The target is chorismate mutase from Rhizobiaceae.

Target sequence: MQKSPADCTSMADIRAEIDRIDQALIALFKERWGYIGRAAEIKKDAGLKADIPTRVDQVRRNARKNAEKAGLNPDFYEDIWARLVQHSIEHELEVLGDSGR

Starting nanobody, numbered sequentially along the chain: QVQLVESGGGLVQAGDSLRLSCAASGRTSIVYSTGWFRQALGKEREFVAVIGSLRGRTYYTDSVKGRFTISRDNAKNTVYLQMNSLKPEDTAVYYCARSYYENLRGANYEESMSYWGQGTQVTVSS

Co-folded model of the target and the binder:
């Protein structure tokens, strides 16, 4: 049974709930990765290049906006998404065999 | 958000060295590239060198390889371009620029840049 933060009364409670959340976050990153891979396949089949500057700008702005709406630090979450997006760019370019690097 | 200020330009003779500095202020992402570009009078701006923040990868245009070295000092939030064995052909306004991601080899470096400095003049006399 999940405990809200207010219902946690021990460090064991806290560790259990954070561990559960961390597993859920990894599952979401796995799903996100599936879309990254599919986008690369679609671009390769269509002869499209990676539009890196546009995608990076979109992701950066969205991460800040979403963090602000959630009451979280937008600078911190922009940095999280910067690392995620860099990983995605490197994979996409590897898949495309990209002369348009 | 980020401001870039170049310094270190000047008038030198062929064979001399100069070091350009690109100081950044304001909030800086943890993933970015800093590049140097130059524009000679009457010519298109061209890529010179780039360095990444995450993996420290460097790339150079062919005409400066072996003569120019890009480096960074994270404590000062500053990127340097050490220019050795200067030639009259190196005469240009030099600009630094910064992206929001780390460039890979063969990227379109100029299109990747989101912020630009104002430039510093380098003049190499024969």
């Amino acid at each position: 049974m999940q405990k809200s933060p207010a219902d946690c009364t021990s460090m064991a409670d806290i560790r259990a709930e954070i561990d559960r959340i961390d597993q859920a976050l990894i599952a979401l990153f796995k799903e996100r990765w599936g879309y990254i891979g599919r986008a690369a396949e679609i671009k390769k089949d269509a002869g499209l290049k990676a539009d890196i500057p546009t995608r990076v700008d979109q992701v950066r702005r969205n991460a800040r906006k979403n963090a602000e709406k959630a009451g979280l630090n937008p600078d911190f979450y922009e940095d999280i998404w910067a690392r995620l997006v860099q990983h995605s760019i490197e994979h996409e370019l590897e898949v495309l065999g990209d002369s348009g690097r | 958000q980020v401001q870039l200020v170049e310094s270190g330009g000047g008038l030198v003779q062929a064979g001399d060295s100069l070091r350009l500095s690109c100081a950044a202020s304001g909030r800086t992402s943890i993933v970015y590239s800093t590049g140097w570009f130059r524009q000679a009078l009457g010519k298109e701006r061209e890529f010179v060198a780039v360095i990444g923040s995450l993996r420290g990868r460097t790339y150079y245009t062919d005409s400066v390889k072996g003569r120019f070295t890009i480096s960074r000092d994270n404590a000062k939030n500053t990127v340097y371009l050490q220019m050795n064995s200067l030639k009259p052909e190196d005469t240009a306004v030099y600009y630094c620029a910064r992206s929001y991601y780390e460039n890979l080899r063969g990227a379109n470096y100029e299109e990747s840049m989101s912020y630009w400095g104002q430039g510093t003049q380098v003049t190499v006399s024969s």

Every structure and effect described here is a prediction, and none rests on a binding measurement.

The first mutant, Arg27Val + Tyr100Leu + Leu104Gln + Gly106Asn, is expected to reduce affinity sharply relative to the starting design. In the nanobody, Arg27 of CDR1 forms salt bridges with the target's Asp75, Glu78 and Asp79, while in CDR3 Tyr100 rests against target Arg60 and Leu104 against Glu90 and Leu93. The mutant cannot be placed reliably. Valine cannot pair with the acidic patch, a plausible cost, although no mutation is isolated.

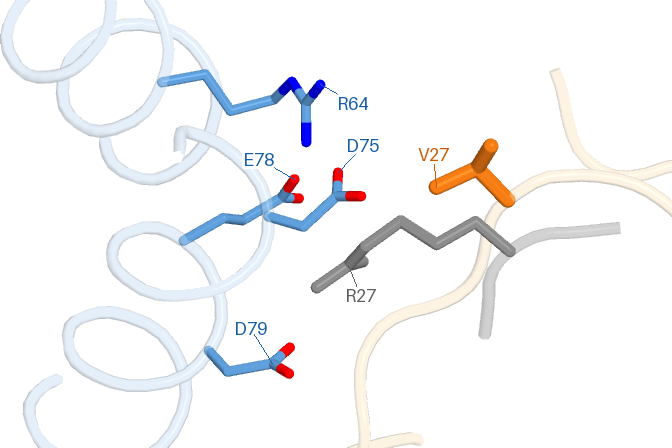
Arg27Val near target Arg64, Asp75, Glu78 and Asp79, with the old side chain gray, the new one orange and target residues blue. Throughout, dashed lines are the polar contacts of just the one model drawn; only those that persist from model to model count as bonds in the text.

Asn108Leu, in CDR3, is predicted to impair binding. The asparagine only grazes target Arg101, and leucine makes no lasting contact. The binder's Tyr109 now leans on that arginine, so the contacts leave the decline unexplained.

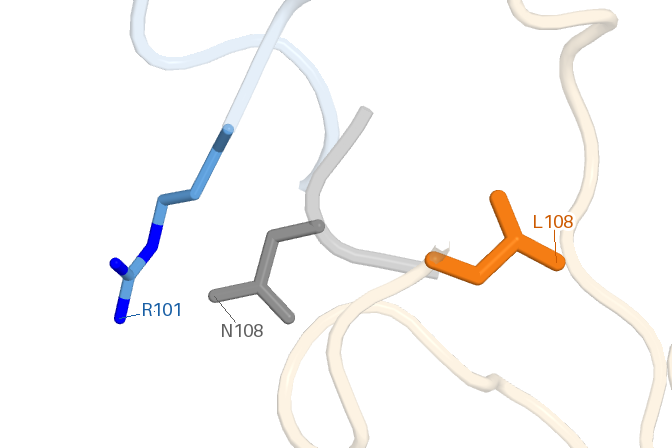
Asn108Leu beside target Arg101.

Tyr100Pro is also expected to hurt. Proline trades the tyrosine's packing on target Arg60 for a backbone hydrogen bond to it and contact with Val56. However, the binder's Leu104 leaves target Leu93, suggesting that the rigid ring disturbs the loop further along.

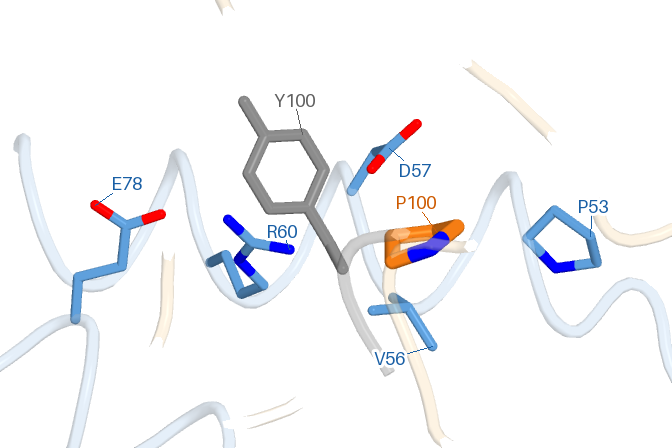
Tyr100Pro among target Pro53, Val56, Asp57, Arg60 and Glu78.

With Gly106Leu, affinity is expected to fall. Glycine brushes target Gly100, leucine brushes Arg101, and the nanobody shifts. Its Tyr100 gains target Asp57 and its Tyr101 exchanges Ile52 for Asp51, but its Arg27 loses the salt bridge to Glu78. A side chain here may cost the loop useful flexibility.

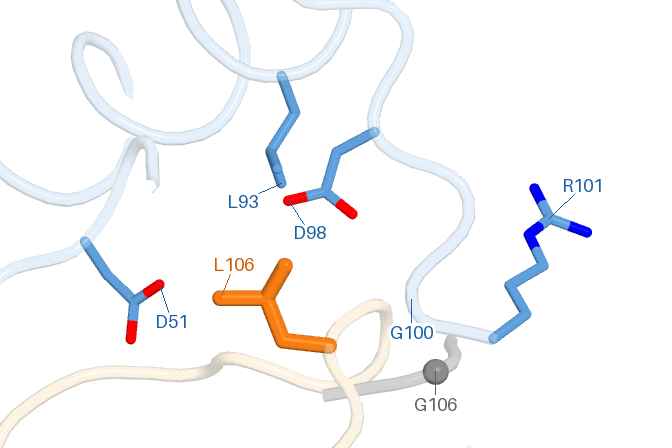
Gly106Leu near target Asp51, Leu93, Gly100 and Arg101.

Glu102Asp is predicted to impair binding severely. This CDR3 glutamate hydrogen-bonds to target Gln86 through its backbone, which aspartate could equally do, yet no dependable pose emerges. The contacts do not explain why a slightly shorter acid costs so much.

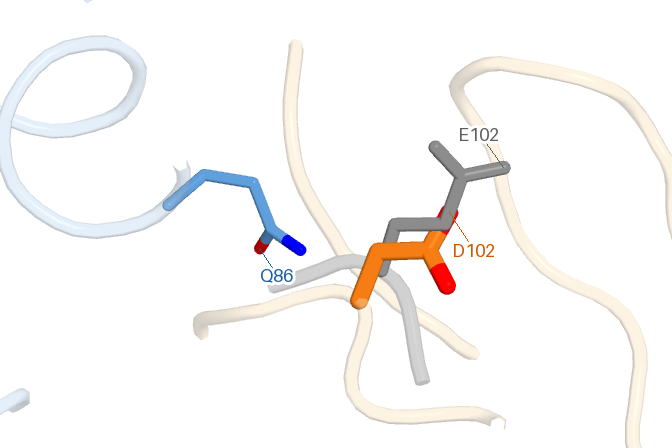
Glu102Asp beside target Gln86.

The combination Val31Asp + Tyr101Ser + Glu102His + Arg105Glu is expected to hurt greatly, and its position on the target is uncertain. The binder's Val31 normally lies against target Ala82, Arg83 and Gln86, and its Tyr101 covers Ile52, Pro53, Val56 and Ile89. Small polar replacements would suit these largely nonpolar contacts poorly, but the change at the sensitive Glu102 could be responsible too.

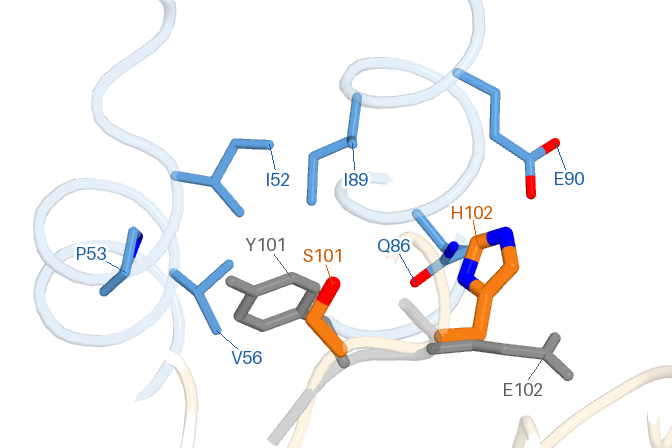
Tyr101Ser + Glu102His, overlaid on the earlier pose, near target Ile52, Pro53, Val56, Gln86, Ile89 and Glu90.

Arg57Lys, in CDR2, is expected to leave affinity about the same and is not retained. The arginine forms a salt bridge with target Glu90, whereas lysine finds no stable partner. That bridge seems dispensable, perhaps because the binder's Arg55 pairs with the same glutamate.

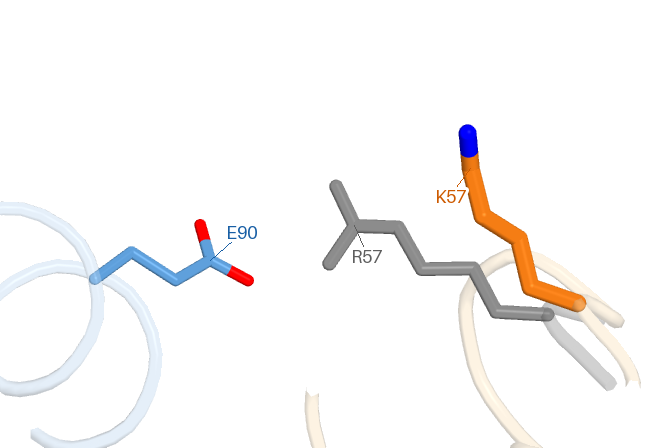
Arg57Lys beside target Glu90.

A large loss of affinity is expected from Val31Phe + Tyr100Asp + Glu102Leu + Ala107Ser, which yields no credible complex. Phenylalanine may crowd the target helix around Ala82 where valine fits, while aspartate would bring negative charge near target Asp57. Binder Glu102 is again replaced, and Ala107 has no regular contact to lose. The individual effects cannot be separated.

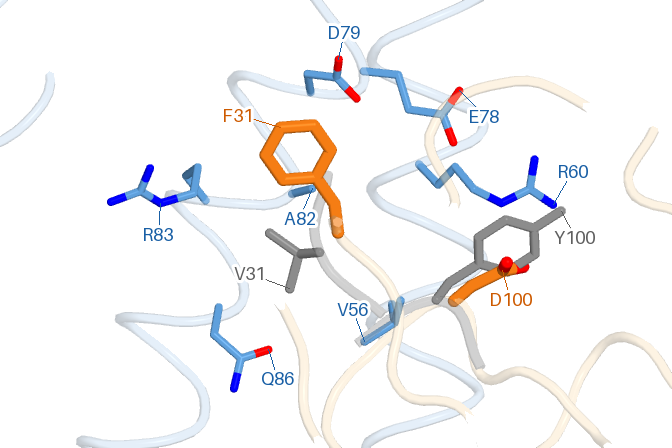
Val31Phe + Tyr100Asp, overlaid on the earlier pose, near target Val56, Arg60, Ala82, Arg83 and Gln86.

Ser29Pro + Val31Thr + Tyr100Leu + Leu104Ile is predicted to impair binding. On the target, the new proline meets Arg60 and Glu78, threonine keeps valine's packing and adds hydrogen bonds to Arg60, and leucine reaches Val56 and Asp57 while its backbone bonds to Arg60. The isoleucine, however, loses Glu90 and Leu93. That loss may outweigh the gains, a reminder that added contacts need not mean a better design.

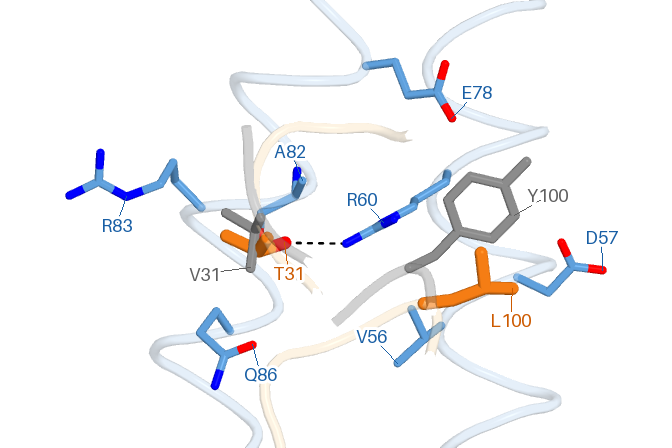
Val31Thr + Tyr100Leu among target Val56, Asp57, Arg60, Ala82, Arg83 and Gln86.

Ser29Gly is expected to enhance affinity and becomes the best design so far. This CDR1 serine only skims target Asp79 and Ala82, and glycine skims just Asp79. With no new contact to account for the gain, one possibility is that a freer backbone lets the loop settle more comfortably.

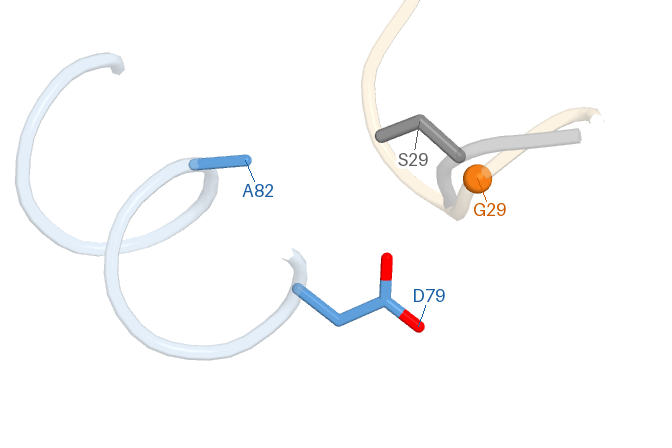
Ser29Gly near target Asp79 and Ala82.

On this Gly29 background, Arg27Leu + Tyr101Phe + Leu104Val + Ser112Thr is predicted to impair binding greatly. No trustworthy pose is obtained. Although the CDR3 mutations look conservative, they remove the tyrosine's hydroxyl and shorten the side chain facing target Leu93. As in the first mutant, the binder also gives up the charge that engages the target's acidic patch.

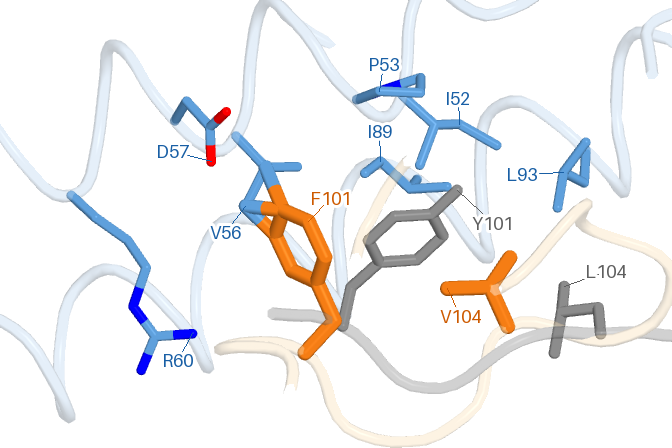
Tyr101Phe + Leu104Val near target Ile52, Pro53, Val56, Ile89 and Leu93.

Tyr100Asn + Asn103Leu + Leu104Phe + Arg105Ala is predicted to improve binding, and all four mutations join Ser29Gly in the best design so far. Asparagine still packs on target Arg60, bonds to it through the backbone and adds a hydrogen bond to Asp57. Phenylalanine keeps target Leu93 and gives up Glu90, extending instead to Asp51 and Arg101. Binder position 103 remains without a steady partner, and alanine preserves the backbone hydrogen bond from position 105 to target Arg101 while removing a like charge.

Elsewhere, the binder's Tyr101 leaves target Ile52 to pack against and hydrogen-bond with Asp51, and its Val31 backbone bonds to Arg60. Binder Arg57 loses its bridge to target Glu90, but binder Glu102 no longer lies close to that same-charged residue. The credit belongs to the set as a whole.

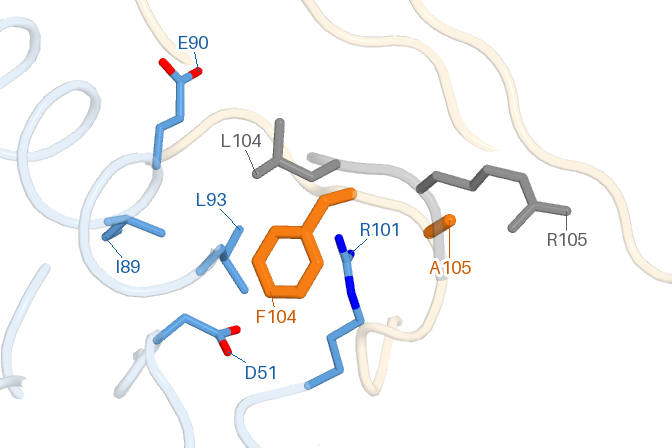
Leu104Phe + Arg105Ala among target Asp51, Ile89, Glu90, Leu93 and Arg101.

Against this new design, Phe104Ile is expected to hurt. Isoleucine retains only target Leu93. The binder's Tyr101 returns from target Asp51 to Ile52, and its Ser114 loses a hydrogen bond to Asp57. This single mutation suggests that the broad aromatic ring both covers more target surface and supports the surrounding loop.

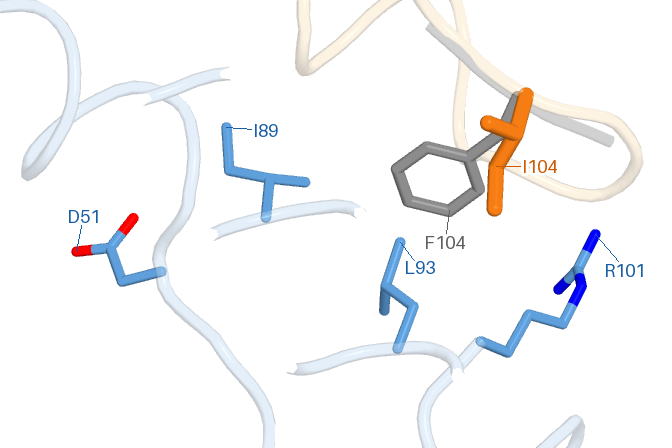
Phe104Ile near target Asp51, Ile89, Leu93 and Arg101.

Arg27Asp + Gly29Asn + Asn108Gly + Glu111Tyr is expected to reduce affinity drastically, with no convincing placement. Aspartate would face the target's Asp75, Glu78 and Asp79 with their own charge, making repulsion a likely contributor. The favorable glycine is lost as well, while binder positions 108 and 111 have only glancing contacts to lose, around target Lys49.

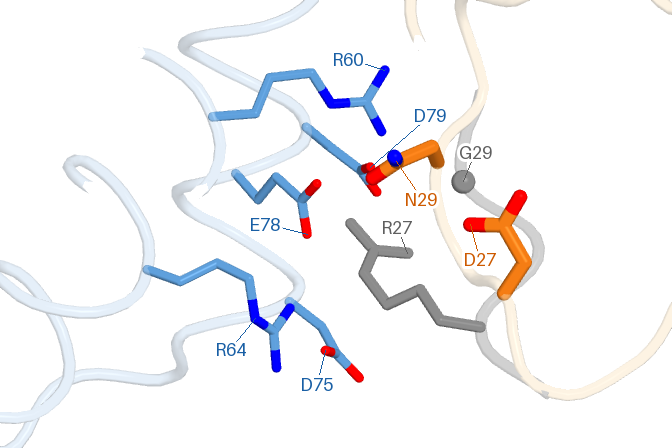
Arg27Asp + Gly29Asn, overlaid on the earlier pose, near target Arg64, Asp75, Glu78 and Asp79.

For Val31Ile + Asn100Arg + Phe104Leu + Ala105Pro, the prediction is severely impaired binding. The new arginine forms a salt bridge with target Asp57, but isoleucine loses the backbone bond to Arg60, proline loses the one to Arg101, and leucine falls back on Glu90 and Leu93. The nanobody shifts, bringing its Arg55 near the like-charged target Arg83 and separating its Ile30 from that residue. Its Tyr101 again leaves target Asp51 when the phenylalanine is removed.

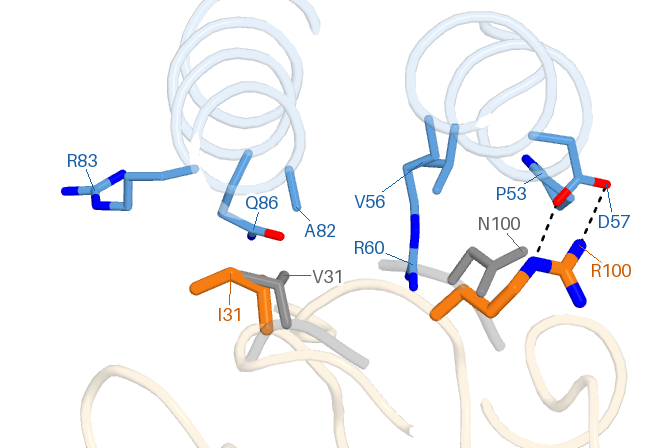
Val31Ile + Asn100Arg among target Val56, Asp57, Arg60, Ala82, Arg83 and Gln86.

Asn100Val is expected to reduce affinity. Valine packs against target Val56, Asp57 and Arg60 and keeps the backbone bond to Arg60, but cannot hydrogen-bond to Asp57, which binder Ser114 also releases. Nonpolar packing appears to be a poor substitute for satisfying this carboxylate.

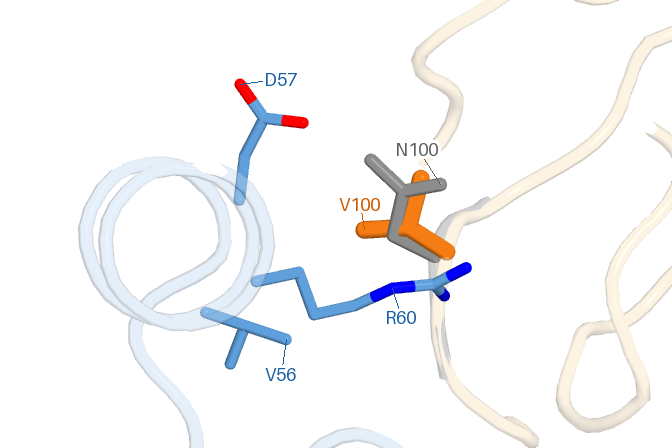
Asn100Val near target Val56, Asp57 and Arg60.

In CDR1, Ile30Lys is expected to hurt. Isoleucine lies across target Asp79 and Arg83. Lysine keeps Asp79 and adds a backbone hydrogen bond to it, but forms no salt bridge and loses Arg83, whose positive charge may repel it.

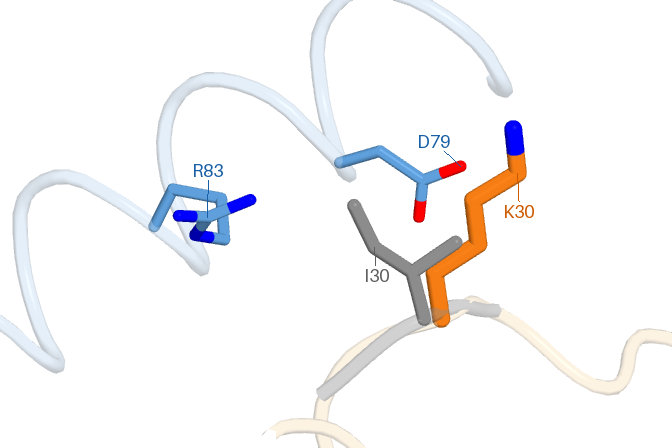
Ile30Lys beside target Asp79 and Arg83.

Ser112Asp is predicted to impair binding substantially. This CDR3 serine lightly contacts target Asp51 and Pro53, whereas aspartate forms a salt bridge with Arg101. The pose shifts, and binder Tyr101 loses both Asp51 and Ile89 of the target. The new ion pair seems to come at the expense of more valuable contacts.

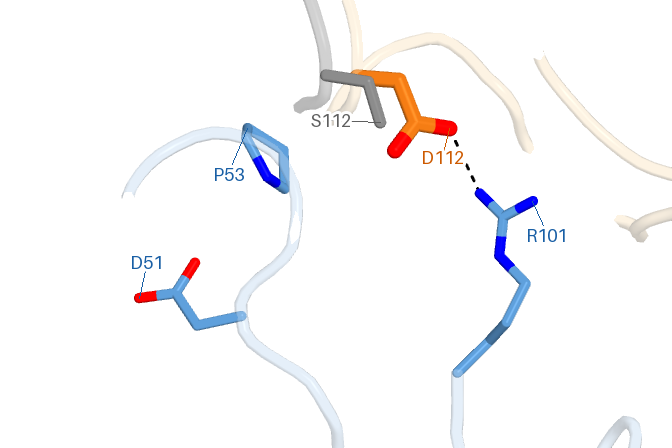
Ser112Asp near target Asp51, Pro53 and Arg101.

Val31Pro + Leu54Ala + Asn108Ser + Ser112Arg is expected to hurt considerably. The arginine gains a salt bridge to target Asp51 and packs on Pro53, and binder Asn100 adds a hydrogen bond to Arg60. However, proline loses target Ala82 and Arg60, serine loses a faint contact with Lys49, and binder Ser114 releases Asp57. Alanine in CDR2 no longer reaches target Arg83, which binder Ile30 also leaves. The thinner packing along this helix may be decisive.

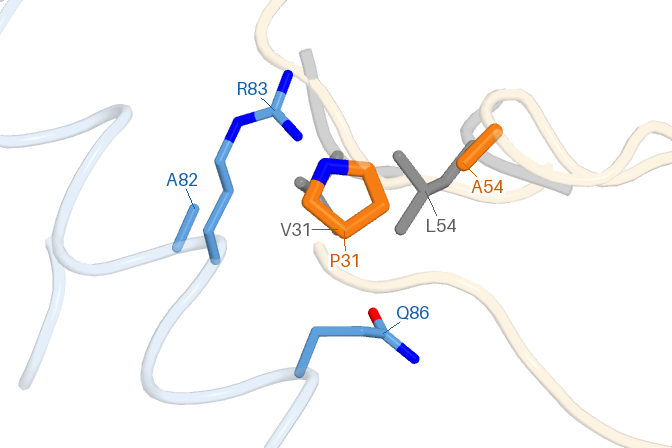
Val31Pro + Leu54Ala beside target Ala82, Arg83 and Gln86.

The best design overall carries Ser29Gly + Tyr100Asn + Asn103Leu + Leu104Phe + Arg105Ala. It is predicted to bind far better than the starting nanobody, with moderate confidence in the modelled interface.

Final sequence: QVQLVESGGGLVQAGDSLRLSCAASGRTGIVYSTGWFRQALGKEREFVAVIGSLRGRTYYTDSVKGRFTISRDNAKNTVYLQMNSLKPEDTAVYYCARSNYELFAGANYEESMSYWGQGTQVTVSS

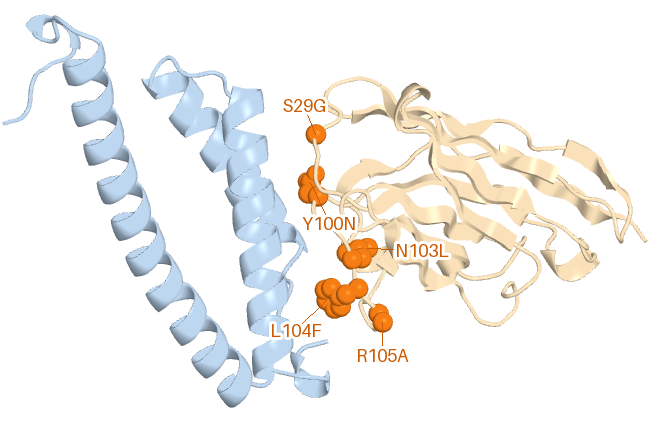
The final complex, with the target pale blue, the binder pale orange and side chains that differ from the start as orange spheres.

For this target, the predictions favor a positive residue at binder position 27, facing Asp75, Glu78 and Asp79, although that arginine is never changed alone. They favor glycine at 29 and aliphatic side chains at 30, 31 and 54 against the target helix from Asp79 to Gln86. Binder Arg55 pairs with target Glu90, while the salt bridge from binder Arg57 appears optional.

In CDR3, they favor a compact hydrogen-bonding residue at 100 beside target Asp57 and Arg60, tyrosine at 101 over Asp51, Pro53, Val56 and Ile89, and an aromatic ring at 104 spanning Asp51, Leu93 and Arg101. Binder Glu102 is best kept, as are the backbone bond from 105 to target Arg101 and the hydrogen bond from Ser114 to target Asp57. The predictions argue against bulk at binder position 106, leucine at 108, charge at 30 or 112, and new salt bridges that come at the cost of established packing.